Our target is a single-stranded DNA-binding protein from an unclassified member of the Spirochaetota, or possibly one domain of it. The site spans several strands, a neighbouring helix and the N-terminal loop, and the binder is an antibody Fv. Every structure and outcome here is a model's prediction, plausible but never checked by measurement.

Here is the target: MRNFNLAIVEGRLTQDPELRYTQNGTAMCKFSIANNNAYYKDNELQEEVNFFDITTWSKLAEQCNEYLKKGRRVIINGRLRQSKWQDDEGANHSKLSIIGNQVQFLDSQNGQKNIEEQPV

And here is the starting antibody: VH: EVQLVESGGGLVQPGGSLRLSCAASGFTFSYYFMHWVRQAPGKGLEWVASILPAFGLTYYADSVKGRFTISADTSKNTAYLQMNSLRAEDTAVYYCARPSEENYGLLMAFDYWGQGTLVTVSS VL: DIQMTQSPSSLSASVGDRVTITCRASQSIGFNLAWYQQKPGKAPKLLIYSADTLQSGVPSRFSGSRSGTDFTLTISSLQPEDFATYYCQQHSIFSATFGQGTKVEIK

The predicted pose of the binder on its target:
Amino acid sequence: MRNFNLAIVEGRLTQDPELRYTQNGTAMCKFSIANNNAYYKDNELQEEVNFFDITTWSKLAEQCNEYLKKGRRVIINGRLRQSKWQDDEGANHSKLSIIGNQVQFLDSQNGQKNIEEQPV
Amino acid sequence: EVQLVESGGGLVQPGGSLRLSCAASGFTFSYYFMHWVRQAPGKGLEWVASILPAFGLTYYADSVKGRFTISADTSKNTAYLQMNSLRAEDTAVYYCARPSEENYGLLMAFDYWGQGTLVTVSS
Amino acid sequence: DIQMTQSPSSLSASVGDRVTITCRASQSIGFNLAWYQQKPGKAPKLLIYSADTLQSGVPSRFSGSRSGTDFTLTISSLQPEDFATYYCQQHSIFSATFGQGTKVEIK
Repeated sequence: MRNFNLAIVEGRLTQDPELRYTQNGTAMCKFSIANNNAYYKDNELQEEVNFFDITTWSKLAEQCNEYLKKGRRVIINGRLRQSKWQDDEGANHSKLSIIGNQVQFLDSQNGQKNIEEQPV
Repeated sequence: EVQLVESGGGLVQPGGSLRLSCAASGFTFSYYFMHWVRQAPGKGLEWVASILPAFGLTYYADSVKGRFTISADTSKNTAYLQMNSLRAEDTAVYYCARPSEENYGLLMAFDYWGQGTLVTVSS
Repeated sequence: DIQMTQSPSSLSASVGDRVTITCRASQSIGFNLAWYQQKPGKAPKLLIYSADTLQSGVPSRFSGSRSGTDFTLTISSLQPEDFATYYCQQHSIFSATFGQGTKVEIK
């Protein structure tokens, strides 16, 4: 049985994506986005930035690596995933990330072009 | 088996109102986006509205904002489209639709469709 | 807002022909494009999503491709059941826009 798991977030890439391949040849692309939030507390504007780690697989991973760069604005549709590992000193670590199912490019609305559309 | 059955279409005068129903079966209704897509006679397809029933999350096309309301009753596995201030250009076959399980993360790719219900707005 | 321009509006072809239909987005949509088939009196059928991913149960003679904002549906060897109207649709998160359709008729 599969429980409901849906995450949708918007932000800008903090750095260029990193593309890697598994032993089986499956592409994996990782990047982080900065997600800004603002709210009022006692009539004073409060601001925060969240950094969300995104992992994409297979065809989507190759697409992300080809067309995304630091600073690009995206909406990610995906699911939350917890990864766990033990470091070289035996300590346990865990981290939430988002496994992306769909990536929407937002910067193109202002005349930005992806690399395929700018031959120069 | 996933089934979607629309009902409630008919003839209505401009400025009138009509409520469409989409009865759903064969899946966990609350957790799938449900969509209305319409097609004017001899014309193409136009997305109208969407809802995620479990949370009441709704989205509308600009052409219907302020006039149409999408809703859902999870106890009846039914989505509704309340259409107010109807215009001649709202004349269409109205389909309800749902994404497939395999493209679960693609909210706006429509795999399952009902057979449609005709709405005619005529003076 | 995103507009989808489809061409040709109609075409005639024979069984066995290779058929190509194009769709252009008014701005970049990445790979967020679907193709549908619709026969008279029937609801649309999803063929392809994410520009080039074949929906389960759809014959392998259908394929999709992308070059920038230009998208192509190809039927490698047209079959009698493929005579229909085809629509592209951008499927951005919380937004959907269809092309105007391409009618494929028997020659």

H: and L: mark heavy- and light-chain residues, numbered sequentially along each chain. Residues without a prefix belong to the target.

We begin with H:Tyr31Trp/H:Ala109Leu/L:Ser28Leu. H:Tyr31 rests on Phe4, H:Ala109 has no lasting contact, and L:Ser28, in CDR-L1, grazes Phe105. This variant is predicted to engage the target more strongly than the start, and becomes our working design. The tryptophan stays on Phe4 and H:Leu109 remains off the target, while L:Leu28 lies against Tyr67 and Phe105. In CDR-H3, H:Leu106 gains Asn101, and H:Leu107 gains Asn77 and a backbone hydrogen bond to Gln102. Covering aromatic rings with leucine plausibly helps, though this round cannot apportion credit.

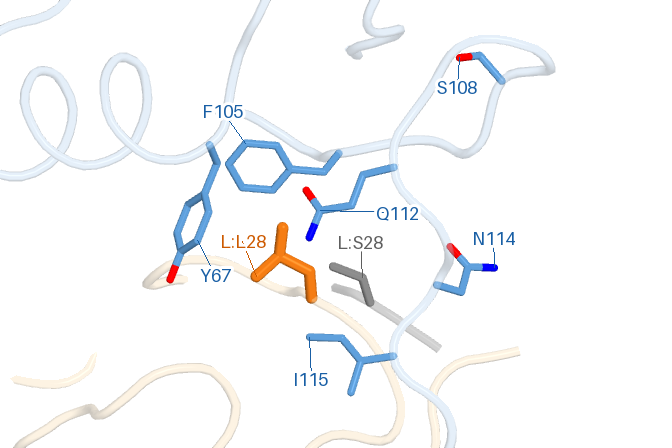
L:Ser28Leu near Tyr67 and Phe105, with the old side chain gray, the new one orange and target residues blue. In every panel, a dashed line is a polar contact in that particular model; the text counts only contacts that most of the models share.

Next comes L:Gly30Asp/L:Tyr49Asn/L:Ser92Arg. L:Gly30 skims Gln63 and Phe105, the framework residue L:Tyr49 has no stable contact, and L:Ser92 sits against Gln104. With these mutations, affinity will probably fall sharply. The model cannot place the antibody reliably, so we can only suspect that larger, charged side chains fit poorly here.

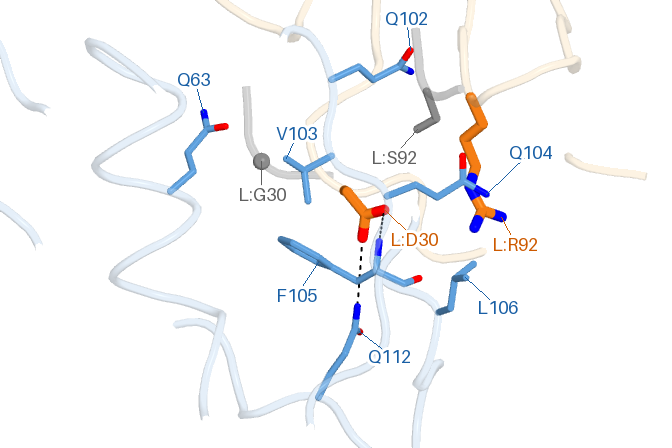
L:Ser92Arg and L:Gly30Asp near Gln63, Gln104 and Phe105.

Now consider H:Trp31Tyr/L:Leu28Ser/L:Asn32Phe. This restores the starting residues facing Phe4 and the Tyr67–Phe105 pair, and replaces an asparagine that hydrogen-bonds to the backbone of Val103. As a variant of the working design, it is a much weaker predicted binder. No dependable pose emerges. Phenylalanine cannot make that hydrogen bond, but the reversions could equally be responsible.

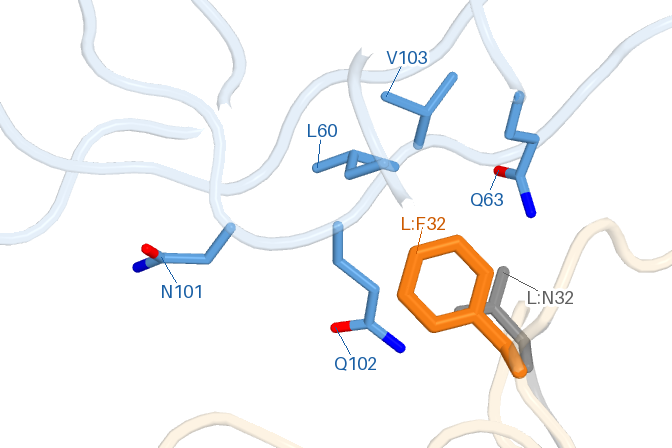
L:Asn32Phe overlaid on the earlier design's pose, near Gln102 and Val103.

The next round tries L:Ile93Leu alone. This CDR-L3 isoleucine lies across Ile75, Ile76, Asn77, Gln102 and Gln104, with its backbone hydrogen-bonded to Gln104. The computed verdict is detrimental. Leucine keeps the hydrogen bond and most of the packing, but Ile76 drops away, and L:Leu28 loses Phe105. Isoleucine branches closer to the backbone, and that shape apparently suits these strands better.

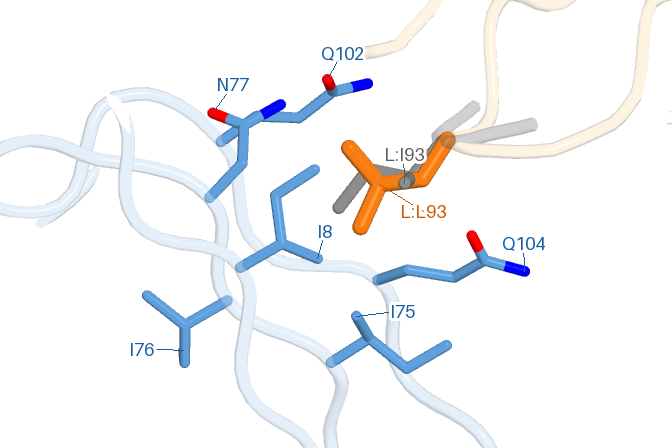
L:Ile93Leu among Ile75, Ile76, Asn77, Gln102 and Gln104.

We turn to H:Phe55Tyr/H:Leu106Gln/L:Asp52Gln. H:Phe55 contacts Phe4, H:Leu106 leans on Asn101 and Gln102, and L:Asp52 forms a salt bridge with Lys59. The prediction is a weaker hit than the working design. H:Tyr55 and L:Gln52 only brush their partners, and H:Gln106 keeps just Gln102. H:Leu107 loses its contacts, and L:Ser50 its backbone hydrogen bond to Lys59. Losing the charge pair and loosening the packing may both contribute.

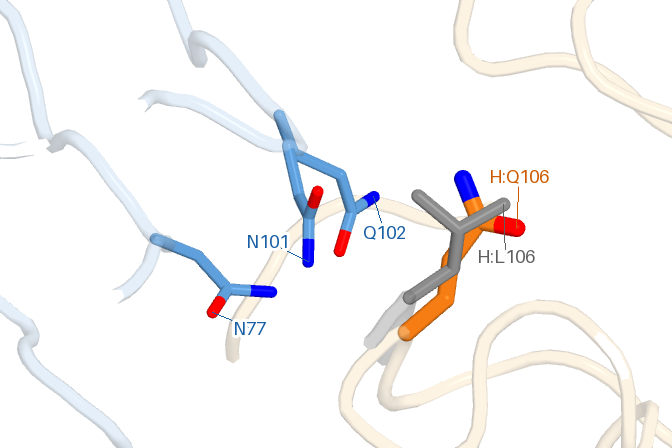
H:Leu106Gln beside Asn77, Asn101 and Gln102.

Take L:Asn32Pro, at the asparagine that bonds to the Val103 backbone. Following this mutation, the antibody is expected to bind far more weakly. Its placement becomes uncertain. Proline offers no hydrogen-bond donor and constrains the loop, and either could explain the loss.

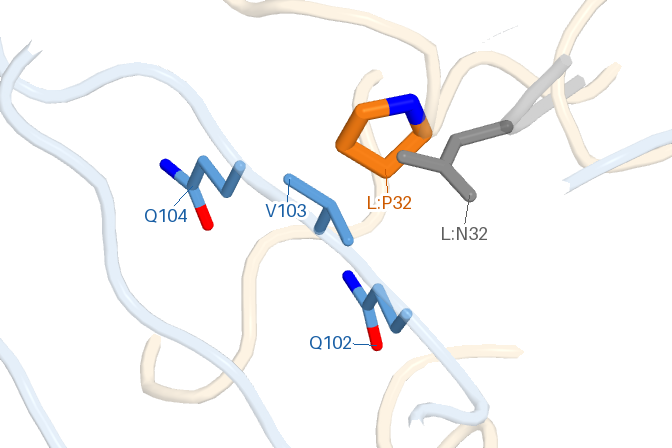
L:Asn32Pro beside Gln102, Val103 and Gln104.

Then we have L:Leu28Ser by itself, replacing the leucine on Tyr67 and Phe105. This variant is predicted to engage the target much less strongly than the working design. There is no trustworthy pose, but the mutation is isolated, so the leucine matters in this background. Serine is presumably too small and polar to cover those rings. This reversion could also account for the earlier result with L:Asn32Phe.

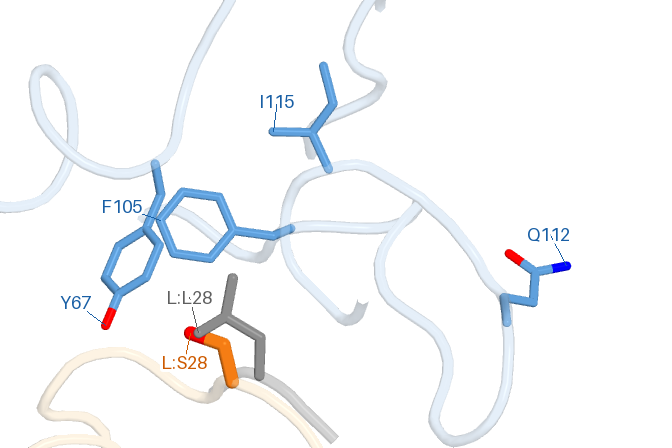
L:Leu28Ser near Tyr67 and Phe105.

The next combination is H:Leu107Glu/L:Gln27Thr/L:Leu28Val. H:Leu107 touches Asn77 and bonds through its backbone to Gln102, L:Gln27 makes no consistent contact, and L:Leu28 covers the aromatic pair. Here affinity will probably decrease. Valine still reaches both rings and L:Thr27 stays off the target, but H:Glu107 only skirts Leu6 and Asn77. H:Leu106 loses Asn101, and L:His91 loses its side-chain hydrogen bond to Gln102. A charge beside nonpolar Leu6 is a reasonable suspect, though the smaller valine may contribute.

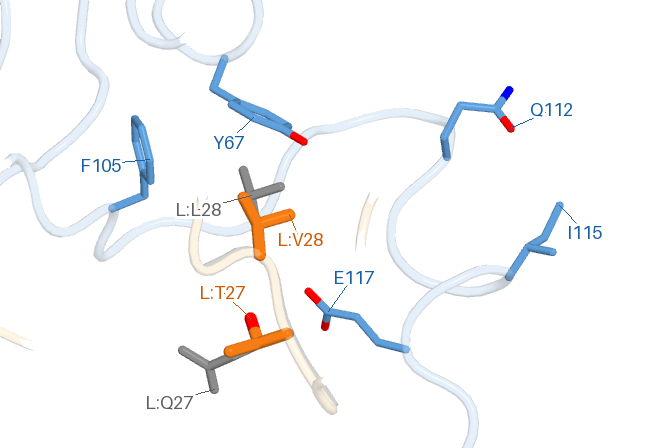
L:Leu28Val and L:Gln27Thr near Tyr67, Phe105 and Ile115.

Now for H:Gly105Asn/H:Leu107Phe/L:Ile93Thr. The glycine's backbone hydrogen-bonds to Asn77 and Asn101, H:Leu107 meets Asn77 and Gln102, and L:Ile93 spans the strands. As a variant of the working design, this is a far weaker binder in the model. No convincing pose is found. Threonine keeps isoleucine's branching but offers less nonpolar surface, which may matter, as may crowding in CDR-H3.

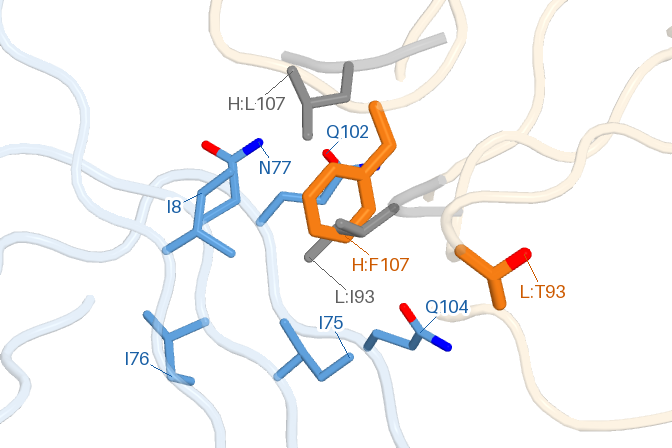
H:Leu107Phe and L:Ile93Thr near Ile8, Ile75, Asn77 and Gln102.

We move to H:Phe55Tyr/L:Gly30Asp/L:Phe94Gly. H:Phe55 rests on Phe4, L:Gly30 lightly meets Gln63 and Phe105, and L:Phe94 covers Ile8 and Ile75. The computed verdict is strongly detrimental. The binding geometry is unresolved. Removing the ring at L:94 probably uncovers a hydrophobic patch, but both other mutations have already appeared in variants predicted to be weaker.

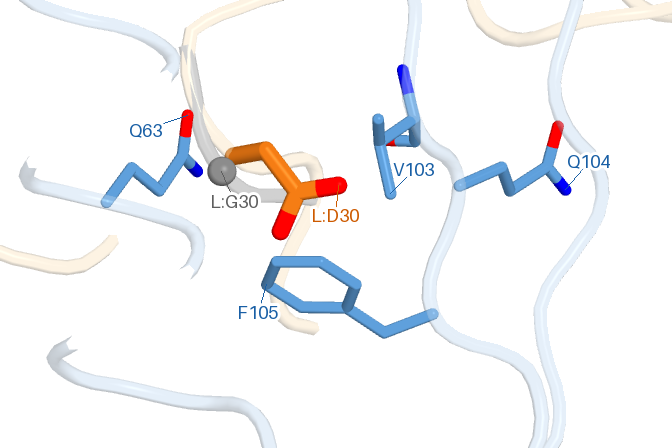
L:Gly30Asp near Gln63 and Phe105.

Next is L:Phe31Gln/L:His91Arg/L:Phe94Ile. L:Phe31 lies against Lys59 and Gln63 on the helix, L:His91 bonds to Gln102 through backbone and side chain, and L:Phe94 contacts Ile8 and Ile75. We get a much weaker predicted hit than the working design. Without a reliable pose, the cause is open. Arginine may be too long to reproduce histidine's bonding, and both aromatic contacts change too.

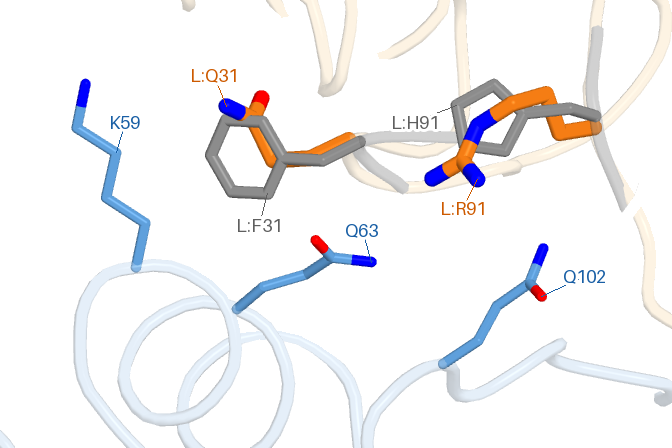
L:Phe31Gln and L:His91Arg near Lys59, Gln63 and Gln102.

Consider L:Phe31Leu alone, at the ring touching Lys59 and Gln63. Following this mutation, the antibody is expected to bind more strongly, and we carry it forward. Leucine keeps those contacts, adds Leu60, and makes a backbone hydrogen bond to Gln63. L:Ile93 picks up Ile8, although L:Ser50 loses its bond to Lys59 and L:Ser92 eases off Gln104. A smaller nonpolar side chain seems to let the loop settle against the helix.

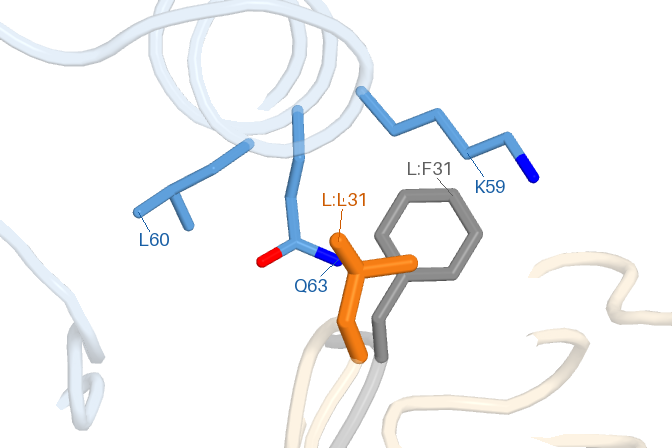
L:Phe31Leu beside Lys59, Leu60 and Gln63.

On that background we try H:Phe33Val/H:Gly105Leu/L:Ser92Gly. H:Phe33 has no persistent contact, the H:Gly105 backbone bonds to Asn77, and L:Ser92 grazes Gln102 and Gln104. This variant is predicted to engage the target more strongly, and becomes the working design. H:Leu105 keeps the bond and adds packing on Leu6, while the other mutated positions contact the target much as before. L:Asn32 gains packing on Gln102, H:Leu52 leaves Phe4, and H:Leu107 loses its hold on Asn77 and Gln102. The leucine pairing is an attractive explanation, but it is never tested alone.

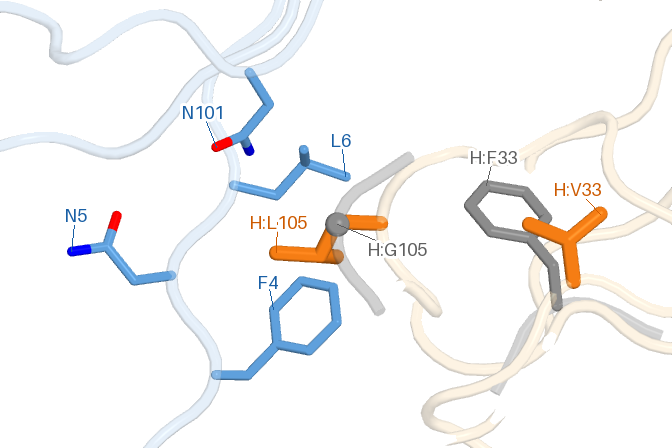
H:Gly105Leu and H:Phe33Val near Phe4, Asn5 and Leu6.

Then comes H:Trp31His/H:Leu106Val/L:Leu31Ile. The tryptophan now spans Arg2, Asn3 and Phe4, H:Leu106 contacts Gln102, and L:Leu31 sits on Lys59 and Gln63. With these mutations, affinity will probably stay about level, so the working design stands. Histidine keeps only Phe4, valine retains Gln102, and isoleucine reaches Leu60 as well but lacks the backbone bond to Gln63. H:Leu52 regains Phe4, while L:Asn32 loses its packing on Gln102. Gains and losses may cancel.

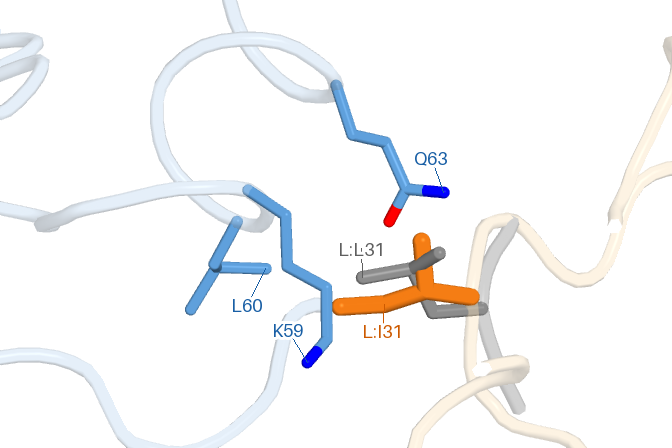
L:Leu31Ile beside Lys59, Leu60 and Gln63.

We look next at H:Leu107Val, where the leucine now only brushes Ile8 and Asn77. As a variant of the working design, this is a weaker predicted binder. Valine keeps just a faint touch on Asn77. Such marginal contacts hardly explain the result; perhaps leucine also supports the shape of CDR-H3.

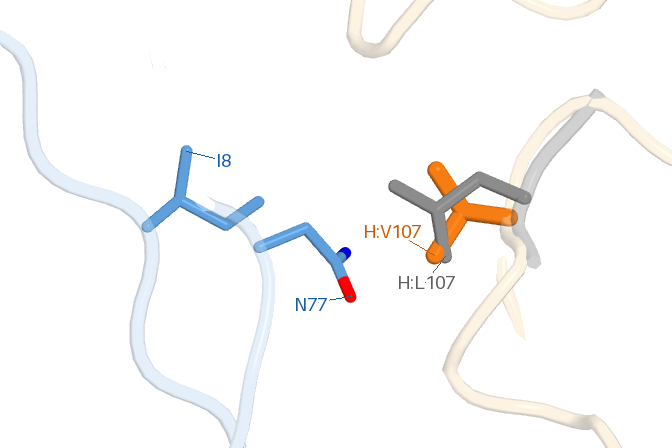
H:Leu107Val near Ile8 and Asn77.

Now take H:Tyr104Trp/L:Leu28Met/L:Ile29Phe. H:Tyr104 lies against Arg2, L:Leu28 covers Tyr67 and Phe105, and L:Ile29 skims Phe105. The computed verdict is strongly detrimental. Tryptophan keeps Arg2 and adds Phe4, methionine retains both rings, and L:Phe29 lightly touches Val103, Gln104 and Phe105. These contacts do not explain the drop, though a bulky ring at L:29 might distort CDR-L1.

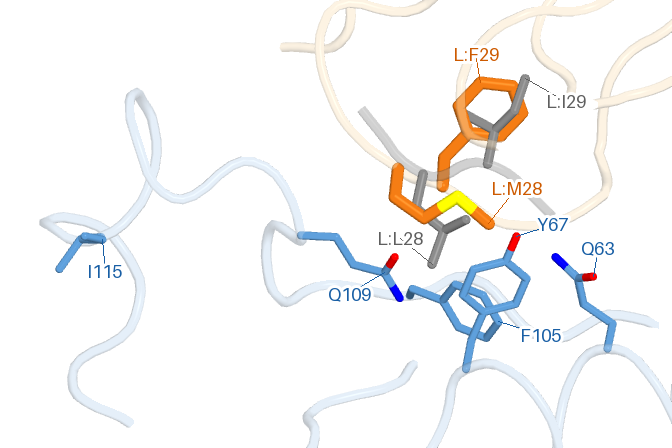
L:Leu28Met and L:Ile29Phe near Gln63, Tyr67 and Phe105.

The best design overall therefore carries H:Tyr31Trp/H:Phe33Val/H:Gly105Leu/H:Ala109Leu and L:Ser28Leu/L:Phe31Leu/L:Ser92Gly. It is predicted to bind far better than the start, with moderate confidence in its interface.

Here is its sequence: VH: EVQLVESGGGLVQPGGSLRLSCAASGFTFSWYVMHWVRQAPGKGLEWVASILPAFGLTYYADSVKGRFTISADTSKNTAYLQMNSLRAEDTAVYYCARPSEENYLLLMLFDYWGQGTLVTVSS VL: DIQMTQSPSSLSASVGDRVTITCRASQLIGLNLAWYQQKPGKAPKLLIYSADTLQSGVPSRFSGSRSGTDFTLTISSLQPEDFATYYCQQHGIFSATFGQGTKVEIK

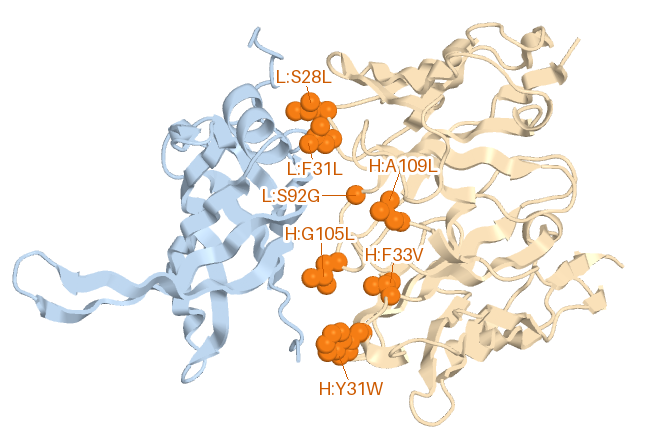
The whole final complex, with the target pale blue, the binder pale orange and side chains that differ from the start as orange spheres.

So what does this target want? The predictions favor well-fitted nonpolar side chains, and the clearest evidence is in the light chain: leucine at L:28 over Tyr67 and Phe105, leucine at L:31 against the helix, and isoleucine at L:93 across the strands. Around these they favor keeping the polar partners, L:Asn32 for the Val103 backbone and, less directly tested, L:His91 for Gln102 and L:Asp52 for Lys59. L:Phe94 covers Ile8, and the framework's L:Arg66, never mutated, bonds to Tyr67 and Glu117.

In the heavy chain, the favored design puts aromatics at H:31, H:55 and H:104 against the N-terminal loop, leucine at H:105 on Leu6, and leucine or perhaps valine at H:106 on Gln102. It keeps H:Leu107 despite its faint contacts.

The predictions argue against serine at L:28, proline at L:32, leucine at L:93 and valine at H:107. More tentatively, since these changes came in groups, they discourage new charges at L:30, L:91, L:92 and H:107, extra bulk at L:29, and giving up the ring at L:94.